# Interface edits in a minibinder against a bacterial NUDIX domain-containing protein

A surface that mixes prolines, leucines and phenylalanines with aspartates and arginines poses a double problem: a binder must cover the nonpolar groups without burying charges that lack a partner. This site, on a bacterial NUDIX domain-containing protein, presented such a mixture, largely on loops.

Target sequence: MNEPAAKPVRDSHCSSCGAAFATAGWPRTCPSCGTTAYRNPLPVAVALLPVRDAQGTGLTVITRTNDPLPGGIALPGGFVDGAETWQHAVVRELREETGITARQQDVRLVDARSSPDGHLLLFGLLPEHAAAGLPPSAPTDETAGRHTLRAAADLCFPLHTAVVRNWFAGRYS

Starting binder, 65 residues: DIYSDYFYNEDGRLNKGLAEALKRTLEREDPELYELFLAVLEDGPRDPDEFEDLFRRIFDRFLFM

Predicted complex (target, then binder):
């Protein structure tokens, strides 16, 4: 099987002066300007929003429309921007993907997990919301909609799946 | 291996949500890798190195979370 067309090599050149790095490994020092480059984990904020109705309490999940894994079921979430706290990113991503508003001061860190590619996922638990108070579910640029997950299930991201299973098992109370 | 462990739940089974979403993505984006993935799901890998290499290739190209 042939590989697809070659991708650019990430971090092959110094971001300060543009010189190519001569060595592999991290951290690496630019041979031209002396700047040291690091390979830091990227933070991802993930929302755990319980929702209660007559059927009981479940977790807010979304159906993805974008890469990676369009059509997959996931918790709301996304990258933390450089100018915001991770708690702010939790509530921002929740609103962007579901329309649900929450307060960043109510976010509680309940789990943190690392992915193989160097992401650091921070799972923020929010106070339970009543289903009657939620806006209607509607598509967004990044989601086809939201729904309430009623029991542990395999989400399209294994790290989300692990945390969802813990929540339904009562491990975050 | 961190790549192969990522694809499995704590109970040792392949994550169904990931597998179904990957099938859609691979069939669209890389049909040859799709067929290899299906073969590994159906028959298992021929050896541990094939298994690890397959999941590393999938992760590096298609997964970022």
């Amino acid at each position: 099987m042939n590989e697809p067309a070659a991708k650019p090599v990430r971090d092959s050149h110094c971001s300060s002066c543009g010189a190519a790095f001569a060595t592999a490994g991290w951290p690496r020092t630019c041979p031209s300007c002396g700047t040291t480059a690091y390979r830091n984990p990227l933070p991802v904020a993930v929302a755990l929003l319980p929702v209660r109705d007559a059927q009981g309490t479940g977790l807010t999940v979304i159906t993805r429309t974008n890469d990676p894994l369009p059509g997959g079921i996931a918790l709301p979430g996304g990258f933390v921007d450089g100018a915001e706290t991770w708690q702010h990113a939790v509530v921002r991503e929740l609103r962007e993907e579901t329309g649900i508003t929450a307060r960043q001061q109510d976010v509680r860190l309940v789990d943190a997990r690392s992915s193989p590619d160097g992401h650091l996922l921070l799972f923020g638990l929010l106070p339970e919301h009543a289903a009657a108070g939620l806006p209607p579910s509607a598509p967004t640029d990044e989601t086809a909609g939201r729904h309430t997950l009623r029991a542990a299930a395999d989400l399209c991201f294994p790290l989300h799946t692990a945390v969802v299973r813990n929540w339904f098992a009562g491990r975050y109370s | 291996d961190i790549y192969s462990d990522y694809f499995y739940n704590e109970d040792g089974r392949l994550n169904k949500g990931l597998a179904e979403a990957l099938k859609r993505t691979l069939e669209r984006e890389d049909p040859e890798l799709y067929e290899l993935f299906l073969a590994v799901l159906e028959d298992g890998p021929r050896d541990p190195d094939e298994f690890e290499d397959l999941f590393r290739r999938i992760f590096d190209r298609f997964l970022f979370m």

All structures and outcomes were computed rather than measured, with each mutant's effect inferred from its predicted interface. Every mutant was made from, and compared with, the best design at that point, called the incumbent. Residues belong to the binder unless marked as the target's.

## 1. Mutant I2F/K16Y/G17I/F59H

The I2F/K16Y/G17I/F59H mutant was predicted to bind the target far worse, and the starting design remained the incumbent. G17, in helix 2, had lain lightly against target D154, L155 and C156, while neighbouring K16 made a backbone hydrogen bond to target D154. A branched isoleucine may have crowded this approach, but the mutant could not be placed reliably, so no single edit could be blamed.

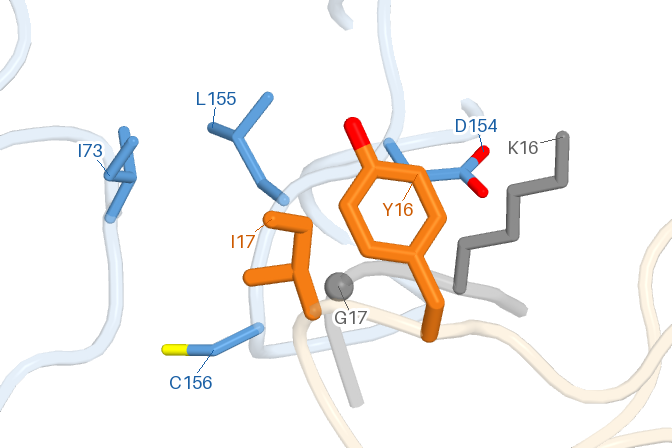
G17I and K16Y near target I73, D154, L155 and C156, with old side chains gray, new ones orange and target residues blue. Only one of the repeated predictions is pictured each time, with dashes for its possible hydrogen bonds; the discussion ignores those that don't recur across predictions.

## 2. Mutant F62Y/L63V/F64S/M65F

The modelled complex with F62Y/L63V/F64S/M65F was far tighter than the incumbent's, and all four edits were carried forward. In the C-terminal loop, M65 had packed against target F157; F65 reached target P68, F79 and F157, and its backbone hydrogen-bonded to target D117. Where F64 had only grazed the surface, S64 also hydrogen-bonded to that aspartate. Y62 and V63 made marginal contact. An aromatic ring among nonpolar groups and a hydroxyl beside a carboxylate plausibly explained the gain, although neither was tested alone.

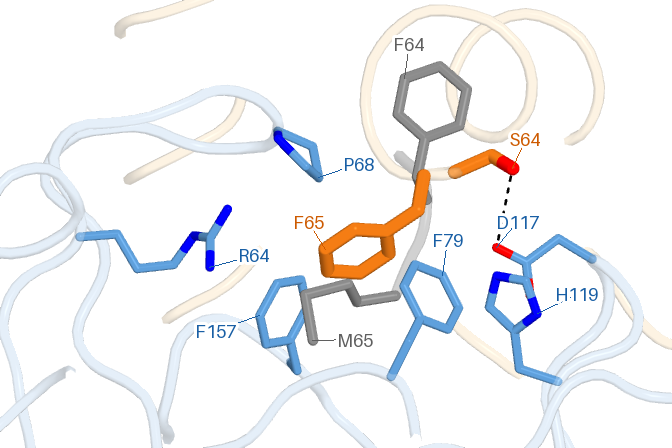
M65F and F64S near target P68, F79, D117 and F157, with the old binder laid onto the new pose.

## 3. Mutant Y3R/L18V/T25V/S64Y

With Y3R/L18V/T25V/S64Y, predicted affinity worsened greatly, and the edits were dropped. L18, in helix 2, had rested on target L69 and P158, packing that the shorter valine failed to keep. Y64 lost the hydrogen bond to target D117, R3 only brushed target P116, and unedited Y6 left target P158 and L159. New contacts, including V25 against target P70, apparently did not compensate.

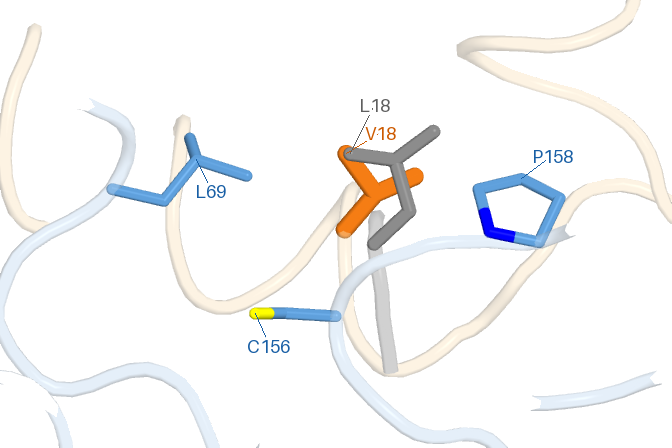
L18V beside target L69, C156 and P158.

## 4. Mutant T25P/V63L/S64H

As for T25P/V63L/S64H, the binder was expected to bind worse, so the incumbent stayed. L63 gained packing on target L69, but the hydrogen bonds to target D117 from position 64 and the F65 backbone both disappeared. Proline, which lacks an amide hydrogen, may also have disturbed helix 2, where adjacent R24 lost its hydrogen bond to the backbone of target G71.

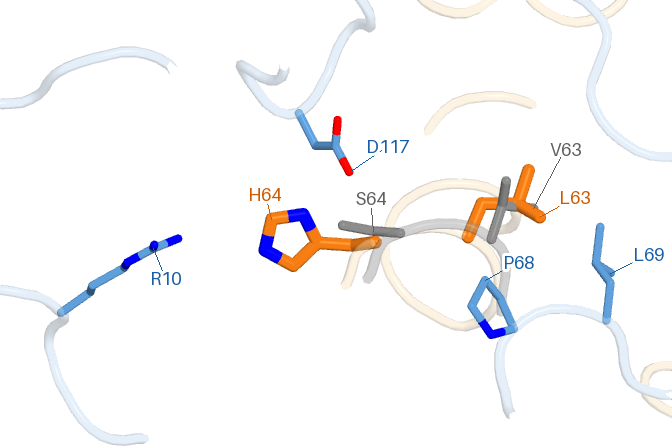
S64H and V63L with target R10, P68, L69 and D117.

## 5. Mutant Y6M/N15Y/K16R/Y62S

The Y6M/N15Y/K16R/Y62S mutant was computed to bind far worse and was set aside. In the incumbent, Y6 of helix 1 spanned target P116, P158 and L159, and loop residue N15 hydrogen-bonded to target T161 and the backbone of target L155. Losing a broad ring and a compact amide could have undermined both sets of contacts, but no dependable arrangement of the complex emerged to confirm this.

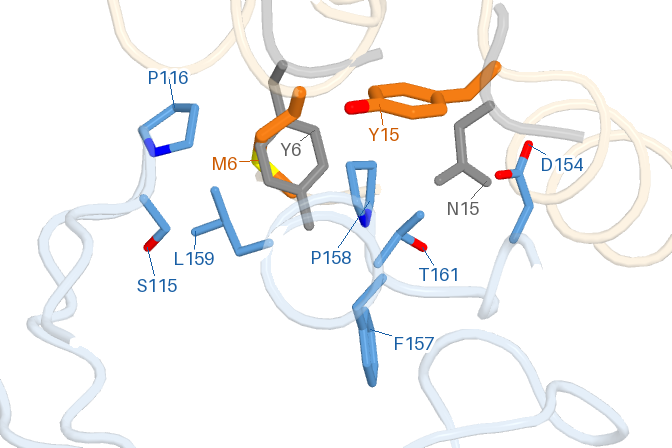
N15Y and Y6M near target P116, P158, L159 and T161, with the mutant laid onto the incumbent's pose.

## 6. Mutant K16H/F59D/V63M

The predicted complex with K16H/F59D/V63M was much weaker, leaving the incumbent in place. F59, in helix 4, had covered target P116 and D117. D59 held no lasting contact, perhaps because it was smaller and repelled by the target aspartate. H16 retained the backbone hydrogen bond to target D154 without the packing. Helix 1 also loosened, with Y3 leaving target P116 and Y6 leaving target P158 and L159.

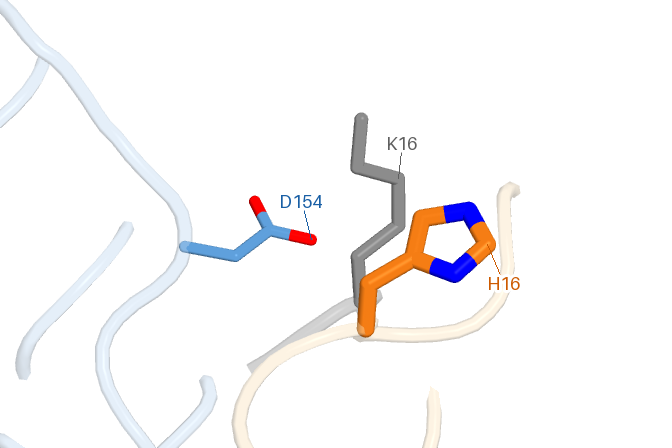
K16H beside target D154.

## 7. Mutant N9R/N15D/K16Q/D60E

After N9R/N15D/K16Q/D60E, computed affinity fell sharply, and nothing was retained. D15 lost the asparagine's hydrogen bonds and put negative charge near target D154, as E60 did near target D117. Loop residue R9 formed a salt bridge with target D154 but also approached target R165, whose salt bridge with binder D11 vanished. Like-charge repulsion and lost bonds probably outweighed the new pairing.

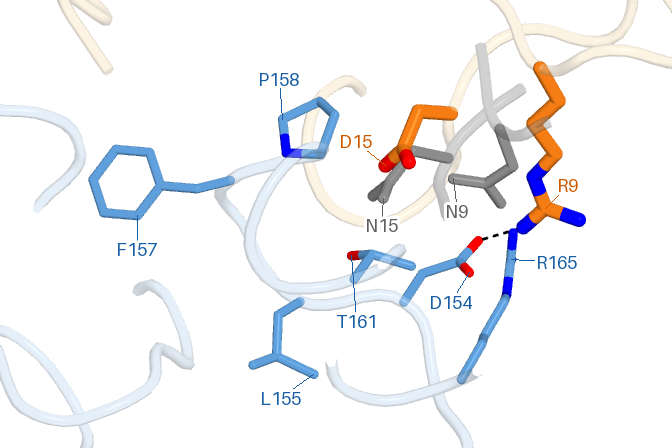
N15D and N9R with target D154, L155, T161 and R165.

## 8. Mutant Y3F/Y6R/R24I/F59I

As for Y3F/Y6R/R24I/F59I, predicted binding ended up far worse, and the incumbent stood. R6 kept contact with target P116 and paired with target D117, but gave up target P158 and L159. I24 could not reproduce the arginine's hydrogen bond to target G71, and neither F3 nor I59 stayed on the surface. The added salt bridge seemed a poor exchange for these losses.

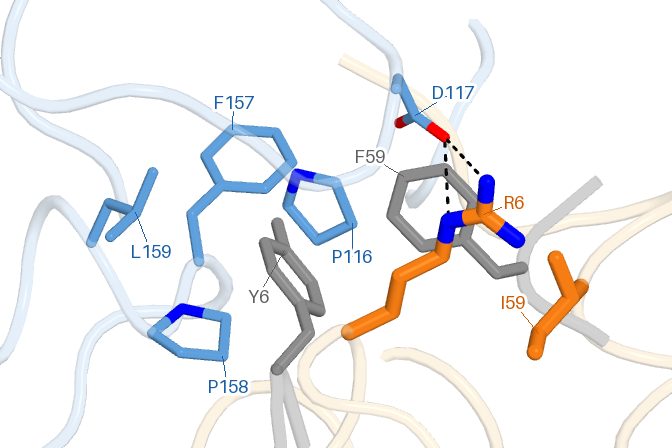
Y6R and F59I near target P116, D117, P158 and L159.

## 9. Mutant Y6G/L22Y/F65V

The Y6G/L22Y/F65V mutant was predicted to bind much worse and was discarded. It removed the rings of Y6 and F65, each of which had touched several nonpolar target residues, and enlarged L22, which had sat against target L69. Lost packing was a reasonable explanation, though the mutant's position on the target was too uncertain to assign new contacts.

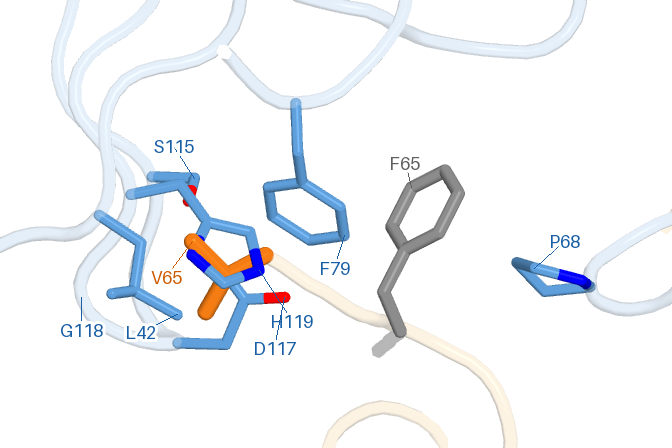
F65V near target P68, F79, D117 and H119, with the mutant laid onto the incumbent's pose.

## 10. Mutant Y8F/E29K/R46E

The complex with Y8F/E29K/R46E was modelled as tighter, and this mutant became the incumbent. E29, in helix 2, had made no persistent contact, whereas K29 formed a salt bridge with target D67. Loop positions 8 and 46 stayed off the interface before and after. The new charge pair was the likeliest cause, although the three edits were not separated.

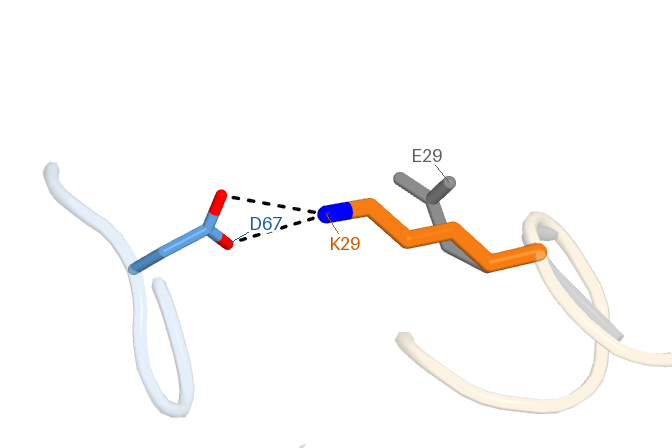
E29K beside target D67.

## 11. Mutant G17Y/Y62V/S64L/F65W

With G17Y/Y62V/S64L/F65W, expected affinity dropped steeply, and the incumbent was kept. W65 touched more of the target than F65 had, adding target V44, G77, G78, H119 and L121. However, neither it nor L64 hydrogen-bonded to target D117. Y17 settled against target D154, while N15 lost its packing there and D11 lost its salt bridge with target R165. The added bulk may have displaced the binder from its polar partners.

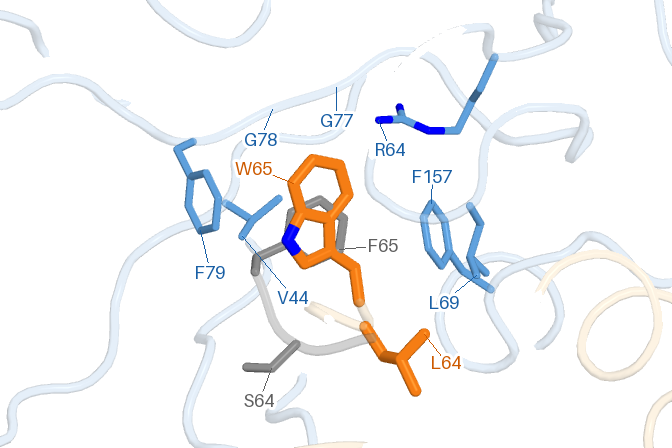
F65W and S64L near target V44, L69, F79 and F157, with the old binder laid onto the new pose.

## 12. Mutant I2Q/K29E/Y62F/F65M

As for I2Q/K29E/Y62F/F65M, the binder was computed to bind worse and was not adopted. E29 gave up the salt bridge with target D67. M65 preserved contact with target P68, F79 and D117 but no longer packed on target F157. Q2 and F62 behaved much like their predecessors. This fitted useful roles for K29 and F65 without distinguishing between them.

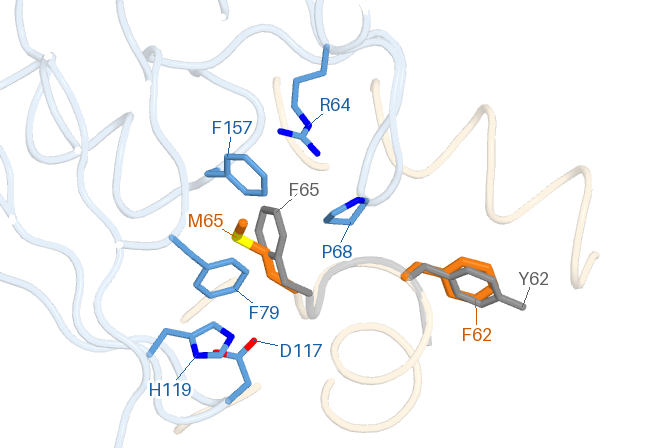
F65M and Y62F with target P68, F79, D117 and F157.

## 13. Mutant R24A/S64A/F65D

The R24A/S64A/F65D mutant was expected to bind the target worse, so the incumbent remained. The alanines removed the hydrogen bonds from R24 to the target G71 backbone and from S64 to target D117. D65 kept its backbone hydrogen bond and touched target F79 but lost target P68 and F157. A small carboxylate presumably suited these nonpolar neighbours poorly.

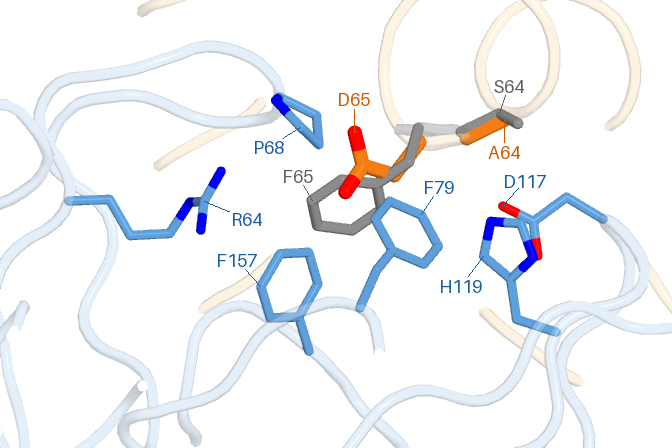
F65D and S64A with target P68, F79, D117 and F157.

## 14. Mutant N9R/K16Q/F59H

The predicted complex with N9R/K16Q/F59H was less tight than the incumbent's, and the edits were dropped. Q16 and H59 preserved the contacts at their positions. R9 again paired with target D154 while lying near target R165, and D11 again lost its salt bridge, suggesting that arginine upset the local charge balance. The F65 backbone also lost its hydrogen bond to target D117.

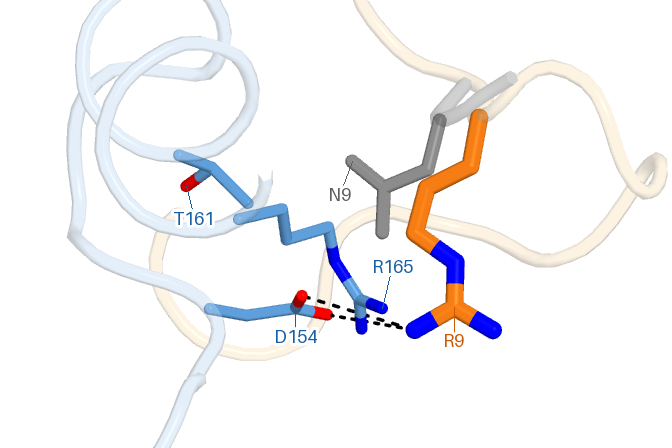
N9R with target D154, T161 and R165.

## 15. Mutant D11F/G17E/S64R

After D11F/G17E/S64R, modelled affinity worsened greatly, and the incumbent held. F11 forfeited the salt bridge with target R165. E17 gained packing and a hydrogen bond to the target I73 backbone, but N9 lost its bond to target D154 and N15 left target P158, possibly pushed aside. Binder R64 formed a salt bridge with target D117, yet sat near the like charge of target R10.

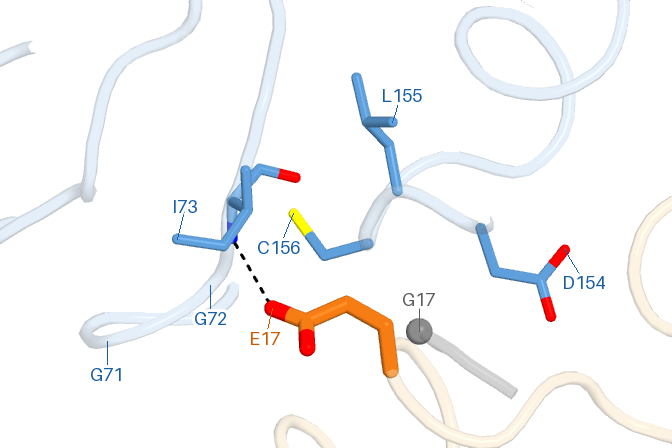
G17E near target I73, D154, L155 and C156.

## 16. Mutant N9R/N15D/D43E

As for N9R/N15D/D43E, predicted binding ended up worse, and no edit was kept. D15 still packed on target P158 but lost the hydrogen bonds to target L155 and T161, consistent with aspartate lacking asparagine's side-chain donor. R9 lay near target R165, this time without pairing with target D154. The D11 salt bridge and K16 backbone bond also disappeared. E43, in helix 3, remained off the interface.

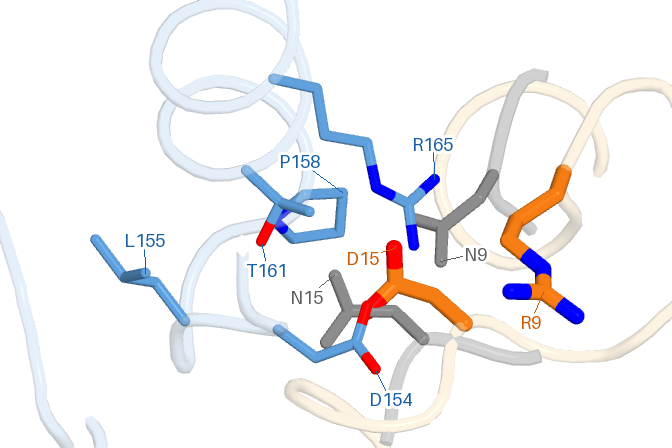
N15D and N9R beside target D154, L155, P158, T161 and R165.

## The final design and the target's preferences

The best design was mutant 10, which combined F62Y/L63V/F64S/M65F with Y8F/E29K/R46E. Its interface was modelled confidently, and it was predicted to bind far better than the start.

Final sequence: DIYSDYFFNEDGRLNKGLAEALKRTLERKDPELYELFLAVLEDGPEDPDEFEDLFRRIFDRYVSF

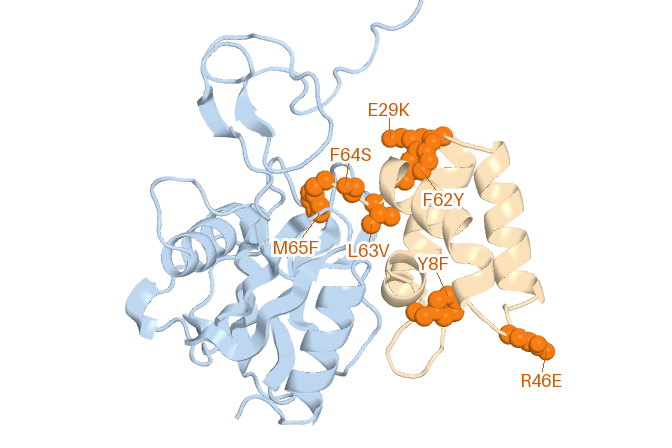
The whole final complex, with the target pale blue, the binder pale orange and side chains that differ from the start as orange spheres.

The predictions favored aromatic and aliphatic cover for the target's nonpolar groups, although edits always came in sets, so each positional preference was an inference. Y6 spanned target P116, P158 and L159, with I2, Y3 and F59 also meeting target P116. L18, A21, L22 and V63 gathered on target L69. Phenylalanine at 65 fitted against target P68, F79 and F157.

Around this packing, they favored compact hydrogen-bond donors: N9 for target D154, N15 for target L155 and T161, and S64 for target D117. The backbone at 16 and 65 added bonds to the same two aspartates, and the long R24 reached the target G71 backbone. The preferred charge pairs were D11 with target R165 and K29 with target D67.

Predicted binding was poorer in mutants that replaced G17 with larger residues, removed the rings at 6 or 65, placed acids at 15, 59 or 65, or put arginine at 9 near target R165. Extra packing or a new salt bridge was not enough where established contacts were lost. The predictions favored additions that left the existing hydrogen bonds and packing largely intact.